Mutating an antibody Fv against an acyl carrier protein

Target, an acyl carrier protein from Marinoscillum sp.: MITTAEIESLIKEMISKETGIRLTDMSSQSSFHQLGLDSVNSLFLLGDLEDALNLDIDPLSLYDNPTIESFSAYINDLQNARI

Starting Fv: VH: QVQLPESGPRLVKPSETLSLTCSVSGESNSSSNYIITWIRQHPGKGLEWIGNIDQSGSTKYSPSLKTRLTISIDTSKNQFYLRLNSATAADTAVYYCARSPHRPSRSFLDLIIMTVWGQGTTVTVSS VL: DIVMTQSPLSLPVTPGEPASISCRSSQSVVYIKGYNFLDWYLQKPGQSPQLLIYLASWRYSGVPDRFSGSGSGTYFTLKISRVEAEDVGVYYCMQTTEDTITFGQGTKVEIK

A model of the two together, with the target as the first chain:
Amino acid sequence: MITTAEIESLIKEMISKETGIRLTDMSSQSSFHQLGLDSVNSLFLLGDLEDALNLDIDPLSLYDNPTIESFSAYINDLQNARI
Amino acid sequence: QVQLPESGPRLVKPSETLSLTCSVSGESNSSSNYIITWIRQHPGKGLEWIGNIDQSGSTKYSPSLKTRLTISIDTSKNQFYLRLNSATAADTAVYYCARSPHRPSRSFLDLIIMTVWGQGTTVTVSS
Amino acid sequence: DIVMTQSPLSLPVTPGEPASISCRSSQSVVYIKGYNFLDWYLQKPGQSPQLLIYLASWRYSGVPDRFSGSGSGTYFTLKISRVEAEDVGVYYCMQTTEDTITFGQGTKVEIK
């Protein structure tokens, strides 16, 4: 189980790997839309996070949590609610 | 609470244009980024997709209706329109509009799920 | 067009018993990372349809946990673990994998 800050770092690494965006060009307040994620990138991010964290992630959660920090907080809460 | 009343003439003569309006209420138009979907249900039959439209006016149409169909938006009124030209008795149905959840942007994850539905309006095409 | 075929078309049930509805697509409804763009709707008598399950297995907010969805690719199942009187109506599967949307024919669930 990892912290919210560690989840943010993981999300940034996954986005960088998929899109080529540099880590230094992302902040916790960056929105996935403003970073240029499209539907394809978003599904890859969800799938990669599910695999890395062994979680089932509701895709609708991206609608309510559209920034790196808000989504990371959501994932942390989800992780803490499941063993 | 978001509401999606459908309105328009309930009786349409053959060969005339079927015209319906879906009025979206209960939220700000300027903050909305969702998809409106038109669906119909023929008497005693199942659901049939007609088409959909997003806030930018981008449309997708059922192939079987495409040549007769126009879906449009008036963003200032938060109203969505269905026009089906050259109506026949086969167009007699209950017509629904339905709305997707709000999206961060239209290029973000596209889930075309219909979470809010209008009450439906019956249109009869008869001479 | 992707054709969605439901079975059975009519399903009389006894309250308290399980129910199962299948939906088969003529083409795969899988999208990136194995997500199945297959949803389930219920239309109760005299009402507009309502969403039950999205992406094959996610229950929409407020849907009782007696409803579950499963399957992948071309074959999907909606299960009701214990049917209640309020569950009567017509159930539809729906696919959204392309620029088109298609529904199954519907399965009418009624109390016998």

The site is largely helical, with hydrophobic residues such as L43, P59, L60 and Y63 alongside the acidic D48, E50, D51 and D58. Antibody residues are labelled heavy or light and numbered sequentially along each chain; unlabelled residues belong to the target. All structures and binding effects here are computed, and none has been tested experimentally. Each variant is compared with its parent, the best design so far.

1. Q: Light Y54, in the framework, hydrogen-bonds to D58 and rests against D58 and L60. Does light Y54G improve or worsen binding? A: It is predicted to worsen it greatly, and the parent stays. No reliable pose emerges, but glycine presumably gives up both the ring's packing and the hydroxyl's bond.

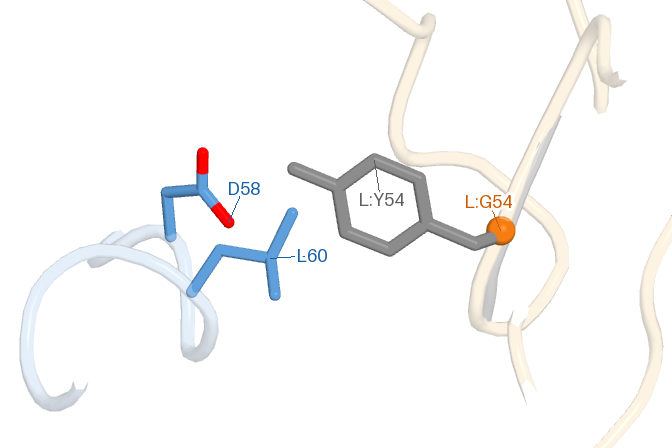
Light Y54G overlaid on the parent's pose, with the old side chain gray, the new residue orange, and target D58 and L60 blue. In every panel, a dashed line is a polar contact in that particular model; the text counts only contacts that most of the models share.

2. Q: Heavy P104 in CDR-H3 touches Y63 and P66, while light W58 in CDR-L2 covers D56 through P59. Does heavy P104W + light W58E leave binding unchanged? A: No, predicted binding falls sharply, and both are dropped. The pose is uncertain. Glutamate may be repelled by D56 and D58, or tryptophan may crowd CDR-H3.

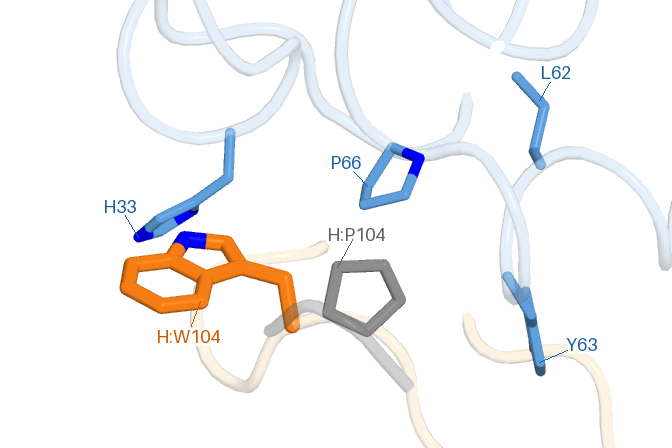
Heavy P104W overlaid on the parent's pose, near target H33, Y63 and P66.

3. Q: Heavy H102 grazes Y63, and heavy F108 lies against F32 and L62. How does heavy H102G + heavy F108Y compare with the parent? A: It probably underperforms and is set aside. The tyrosine bonds to the P66 backbone and trades F32 for H33, while heavy L109 loses its packing against P59 and Y63. Lost hydrophobic contact or a floppier loop could be responsible.

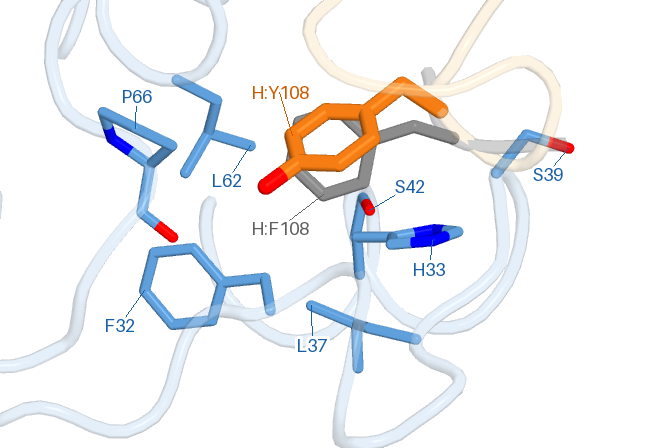
Heavy F108Y among target F32, H33, L62 and P66.

4. Q: Heavy S107 shares a backbone hydrogen bond with S39, and light W58 spans D56 through P59. Does heavy S107G + light W58Y help or hurt? A: Neither; it looks neutral in the model, so the parent stays. Glycine keeps the backbone bond, which needs no side chain. Tyrosine covers the same stretch and bonds to D56 and the I57 backbone, suggesting that either aromatic ring serves.

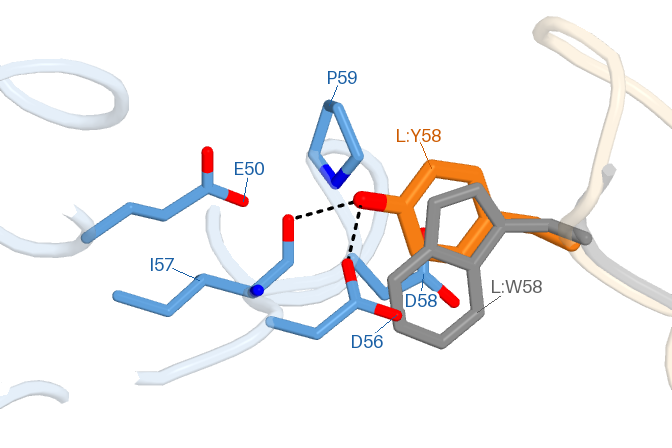
Light W58Y beside target D56 through P59.

5. Q: Heavy I113 touches L60, as does light Y54, which also bonds to D58. Is binding unchanged by heavy I113L + light Y54W? A: No, it is predicted to drop steeply, and neither is kept. Without a dependable pose the cause is unclear, though tryptophan is bulkier than tyrosine and lacks its hydroxyl.

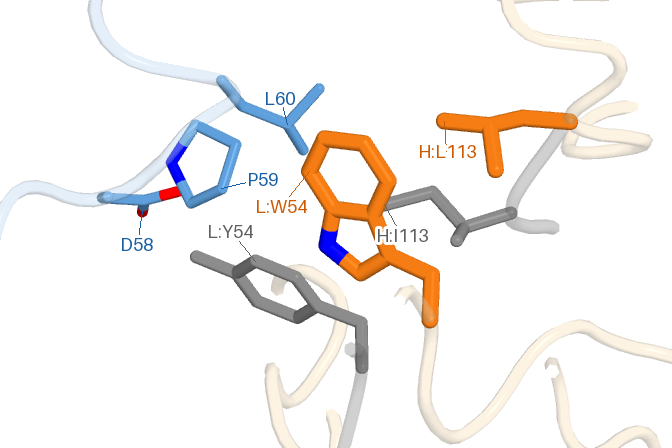
Heavy I113L + light Y54W near target D58, P59 and L60.

6. Q: Heavy R103 touches Y63; light K33 in CDR-L1 meets F44 and G47 and forms salt bridges with D48 and D51. How does heavy R103F + light K33R fare? A: It probably outperforms the parent, and replaces it. The pose shifts, and phenylalanine nestles among F32, H33, D38, S42, L62 and Y63. Light R33 keeps both salt bridges, reaches L43 and bonds to the G47 backbone. Burying the ring and adding that bond could each contribute.

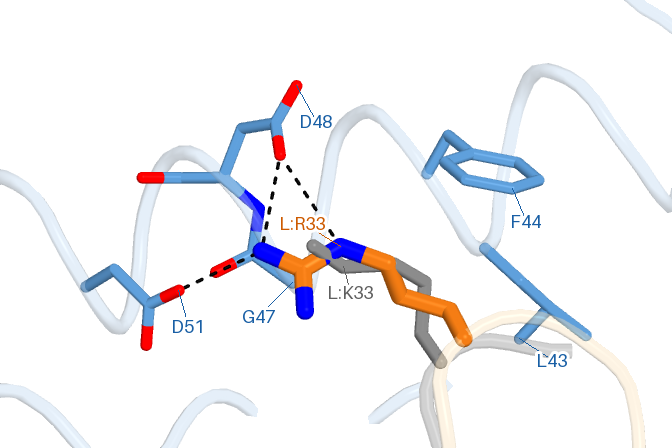
Light K33R with target L43, F44, G47, D48 and D51.

7. Q: With heavy F103 in that pocket and light R33 engaging G47, D48 and D51, does heavy F103L + light R33K improve or worsen binding? A: It worsens predicted binding, so the parent stands. Leucine loses F32, S42 and L62, while lysine retains the salt bridges but gives up L43 and the G47 bond. Either loss could matter.

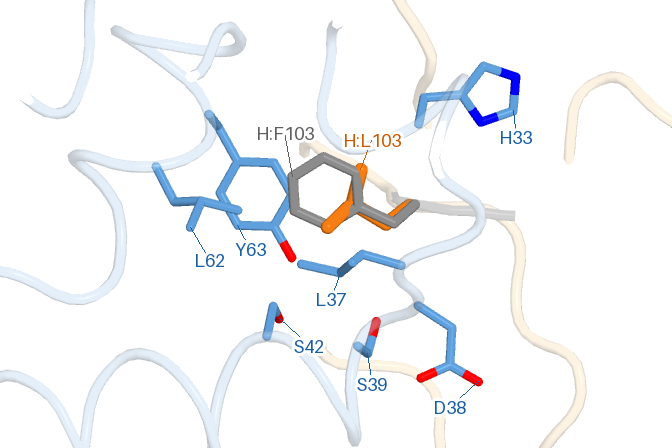
Heavy F103L near target H33, D38, L62 and Y63.

8. Q: Heavy F103 reaches F32, L62 and Y63; light Y35 touches L43 and bonds to E50 and the G47 backbone. Does heavy F103I + light Y35S leave binding as it was? A: No, computed binding is far weaker, and both are discarded. Isoleucine keeps the same partners as leucine did, while serine makes no lasting contact. That hints that losing the tyrosine adds to the damage.

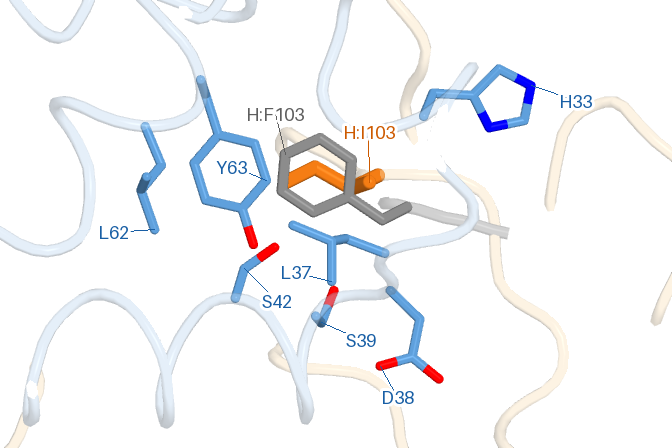
Heavy F103I near target H33, D38, L62 and Y63.

9. Q: Heavy N33 in CDR-H1 hydrogen-bonds to target H33, and heavy S56 in CDR-H2 has no stable contact. How does heavy N33Y + heavy S56D compare? A: It probably beats the parent and is carried forward. Tyrosine keeps the bond and also lies against the histidine, while aspartate gains no partner. The added packing is a plausible cause, though neither mutation is tested alone.

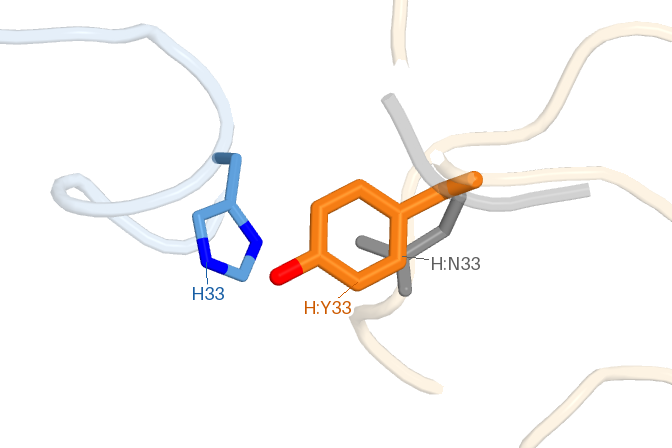
Heavy N33Y beside target H33.

10. Q: Heavy F103 now touches F32, L37, D38, S42, L62 and Y63, and light F37 touches L43. Does heavy F103L + light F37V strengthen or weaken binding? A: Neither; the prediction is about level, and the parent remains. Leucine again misses F32 and L62. Valine leaves L43, but heavy L111 and light Y31 pick it up, perhaps compensating. Leucine thus seems tolerable here, so variant 7 may have suffered partly from its lysine.

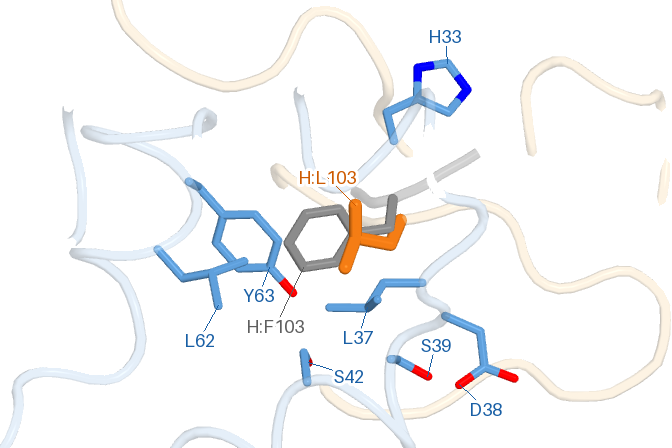
Heavy F103L with target H33, L37, D38 and Y63.

11. Q: Heavy F103 fills its pocket, while heavy S105 bonds to the G36 backbone and touches D38. Does binding hold steady with heavy F103R + heavy S105T? A: No, it is expected to fall, and the pair is dropped. The pose shifts, leaving arginine with only Y63 and threonine against H33, which heavy Y33 releases. A charged side chain likely suits this mostly hydrophobic pocket poorly, though threonine may share the blame.

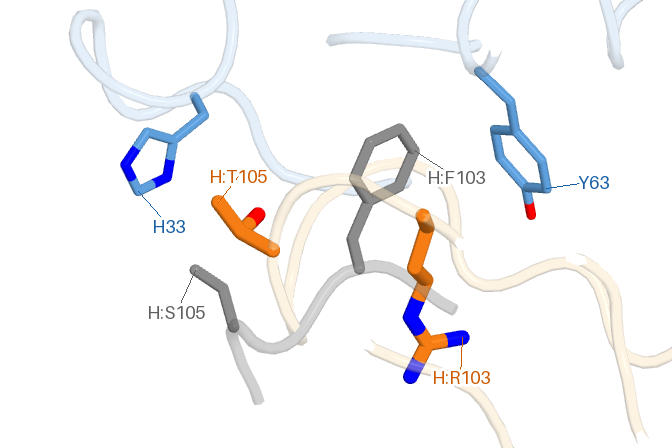
Heavy F103R + heavy S105T near target H33 and Y63, with the parent overlaid on the new pose.

12. Q: Heavy P104 now rests against H33. How does heavy P104S measure up? A: It probably outperforms the parent and takes its place. Serine hydrogen-bonds to the backbone of G36 and L37 and adds a backbone-to-backbone bond with L37. Its hydroxyl and amide hydrogen, both absent from proline, likely suit this target loop. Heavy F103 also trades D38 and S42 for H33 and P66.

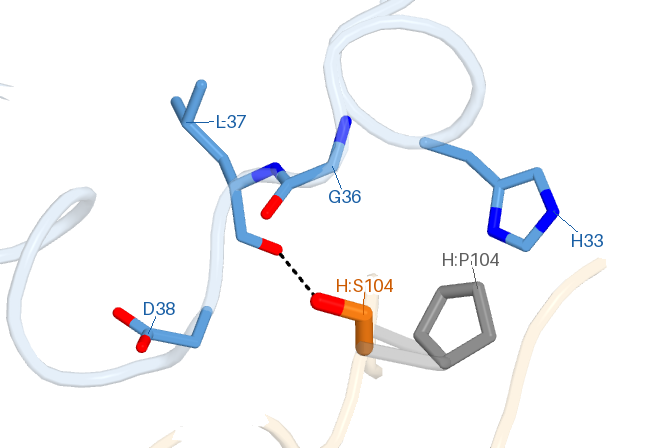
Heavy P104S beside target H33, G36, L37 and D38.

13. Q: Heavy F103 sits among F32, H33, L37, L62, Y63 and P66, and heavy R106 touches D38. Is binding better or worse with heavy F103D + heavy R106K? A: Much worse, by prediction, so the parent stays. In a shifted pose, aspartate keeps only Y63 and lysine merely brushes H33. The cost of burying a charge may explain much of this.

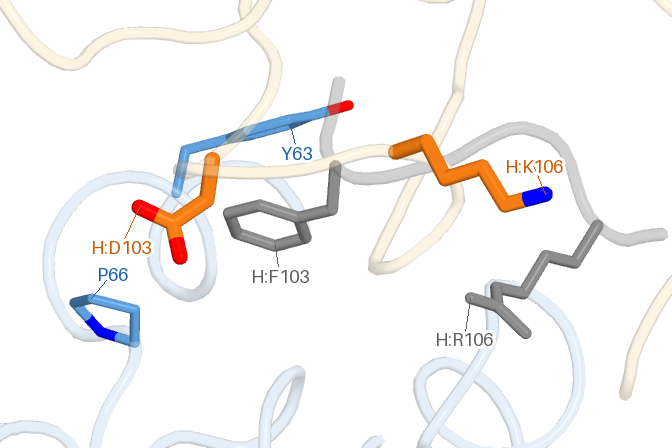
Heavy F103D + heavy R106K near target Y63 and P66, with the parent overlaid on the new pose.

14. Q: Heavy P101 touches Y63, and light R33 holds F44, G47, D48 and D51. Does heavy P101Y + light R33V leave binding unchanged? A: No, modelled binding goes down, and neither is retained. Tyrosine still meets Y63, but the short, uncharged valine loses all steady contact. The missing salt bridges are a likely cause.

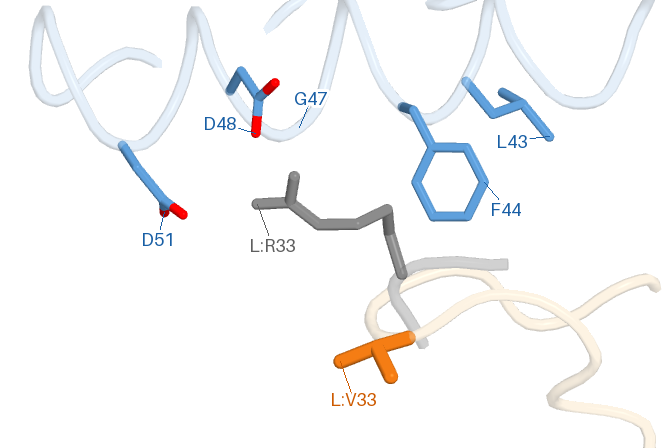
Light R33V with target F44, G47, D48 and D51.

15. Q: Heavy Y33 lies against target H33, and heavy L111 bonds through its backbone to S39. How does heavy Y33Q + heavy L111R compare with the parent? A: It probably underperforms and is not kept. Both contacts survive, so they do not explain the result. Elsewhere, heavy S31 loses its bond to Y63 and heavy S104 its bond to G36, suggesting an indirect disturbance.

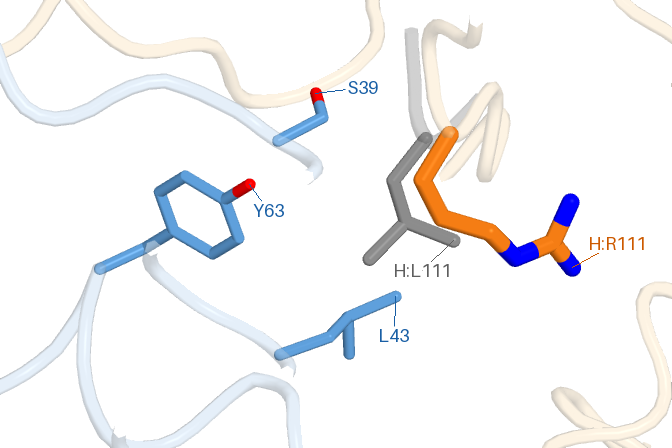
Heavy L111R near target S39, L43 and Y63.

The best design carries heavy N33Y + heavy S56D + heavy R103F + heavy P104S + light K33R and is predicted to bind far better than the starting Fv.

Its sequence: VH: QVQLPESGPRLVKPSETLSLTCSVSGESNSSSYYIITWIRQHPGKGLEWIGNIDQDGSTKYSPSLKTRLTISIDTSKNQFYLRLNSATAADTAVYYCARSPHFSSRSFLDLIIMTVWGQGTTVTVSS VL: DIVMTQSPLSLPVTPGEPASISCRSSQSVVYIRGYNFLDWYLQKPGQSPQLLIYLASWRYSGVPDRFSGSGSGTYFTLKISRVEAEDVGVYYCMQTTEDTITFGQGTKVEIK

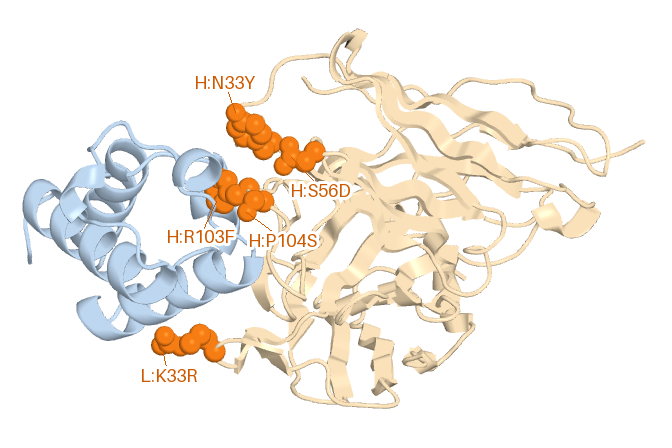
The final complex, with the target pale blue, the Fv pale orange and the mutated side chains as orange spheres.

For this target, the predictions favor a hydrophobic side chain at heavy 103, with phenylalanine reaching F32 and L62 where leucine and isoleucine do not. They favor serine at heavy 104, bonding to the backbone of G36 and L37, and arginine at light 33, facing D48 and D51. Aromatic rings carry much of the rest: heavy Y33 on target H33, light Y35 on L43, light Y54 on D58 and L60, and tryptophan or tyrosine at light 58.

They argue against removing the light Y54 side chain. On the less certain evidence of paired mutations, they also discourage enlarging it, placing a charge at heavy 103 or an acid at light 58, and shortening light 33 or light 35.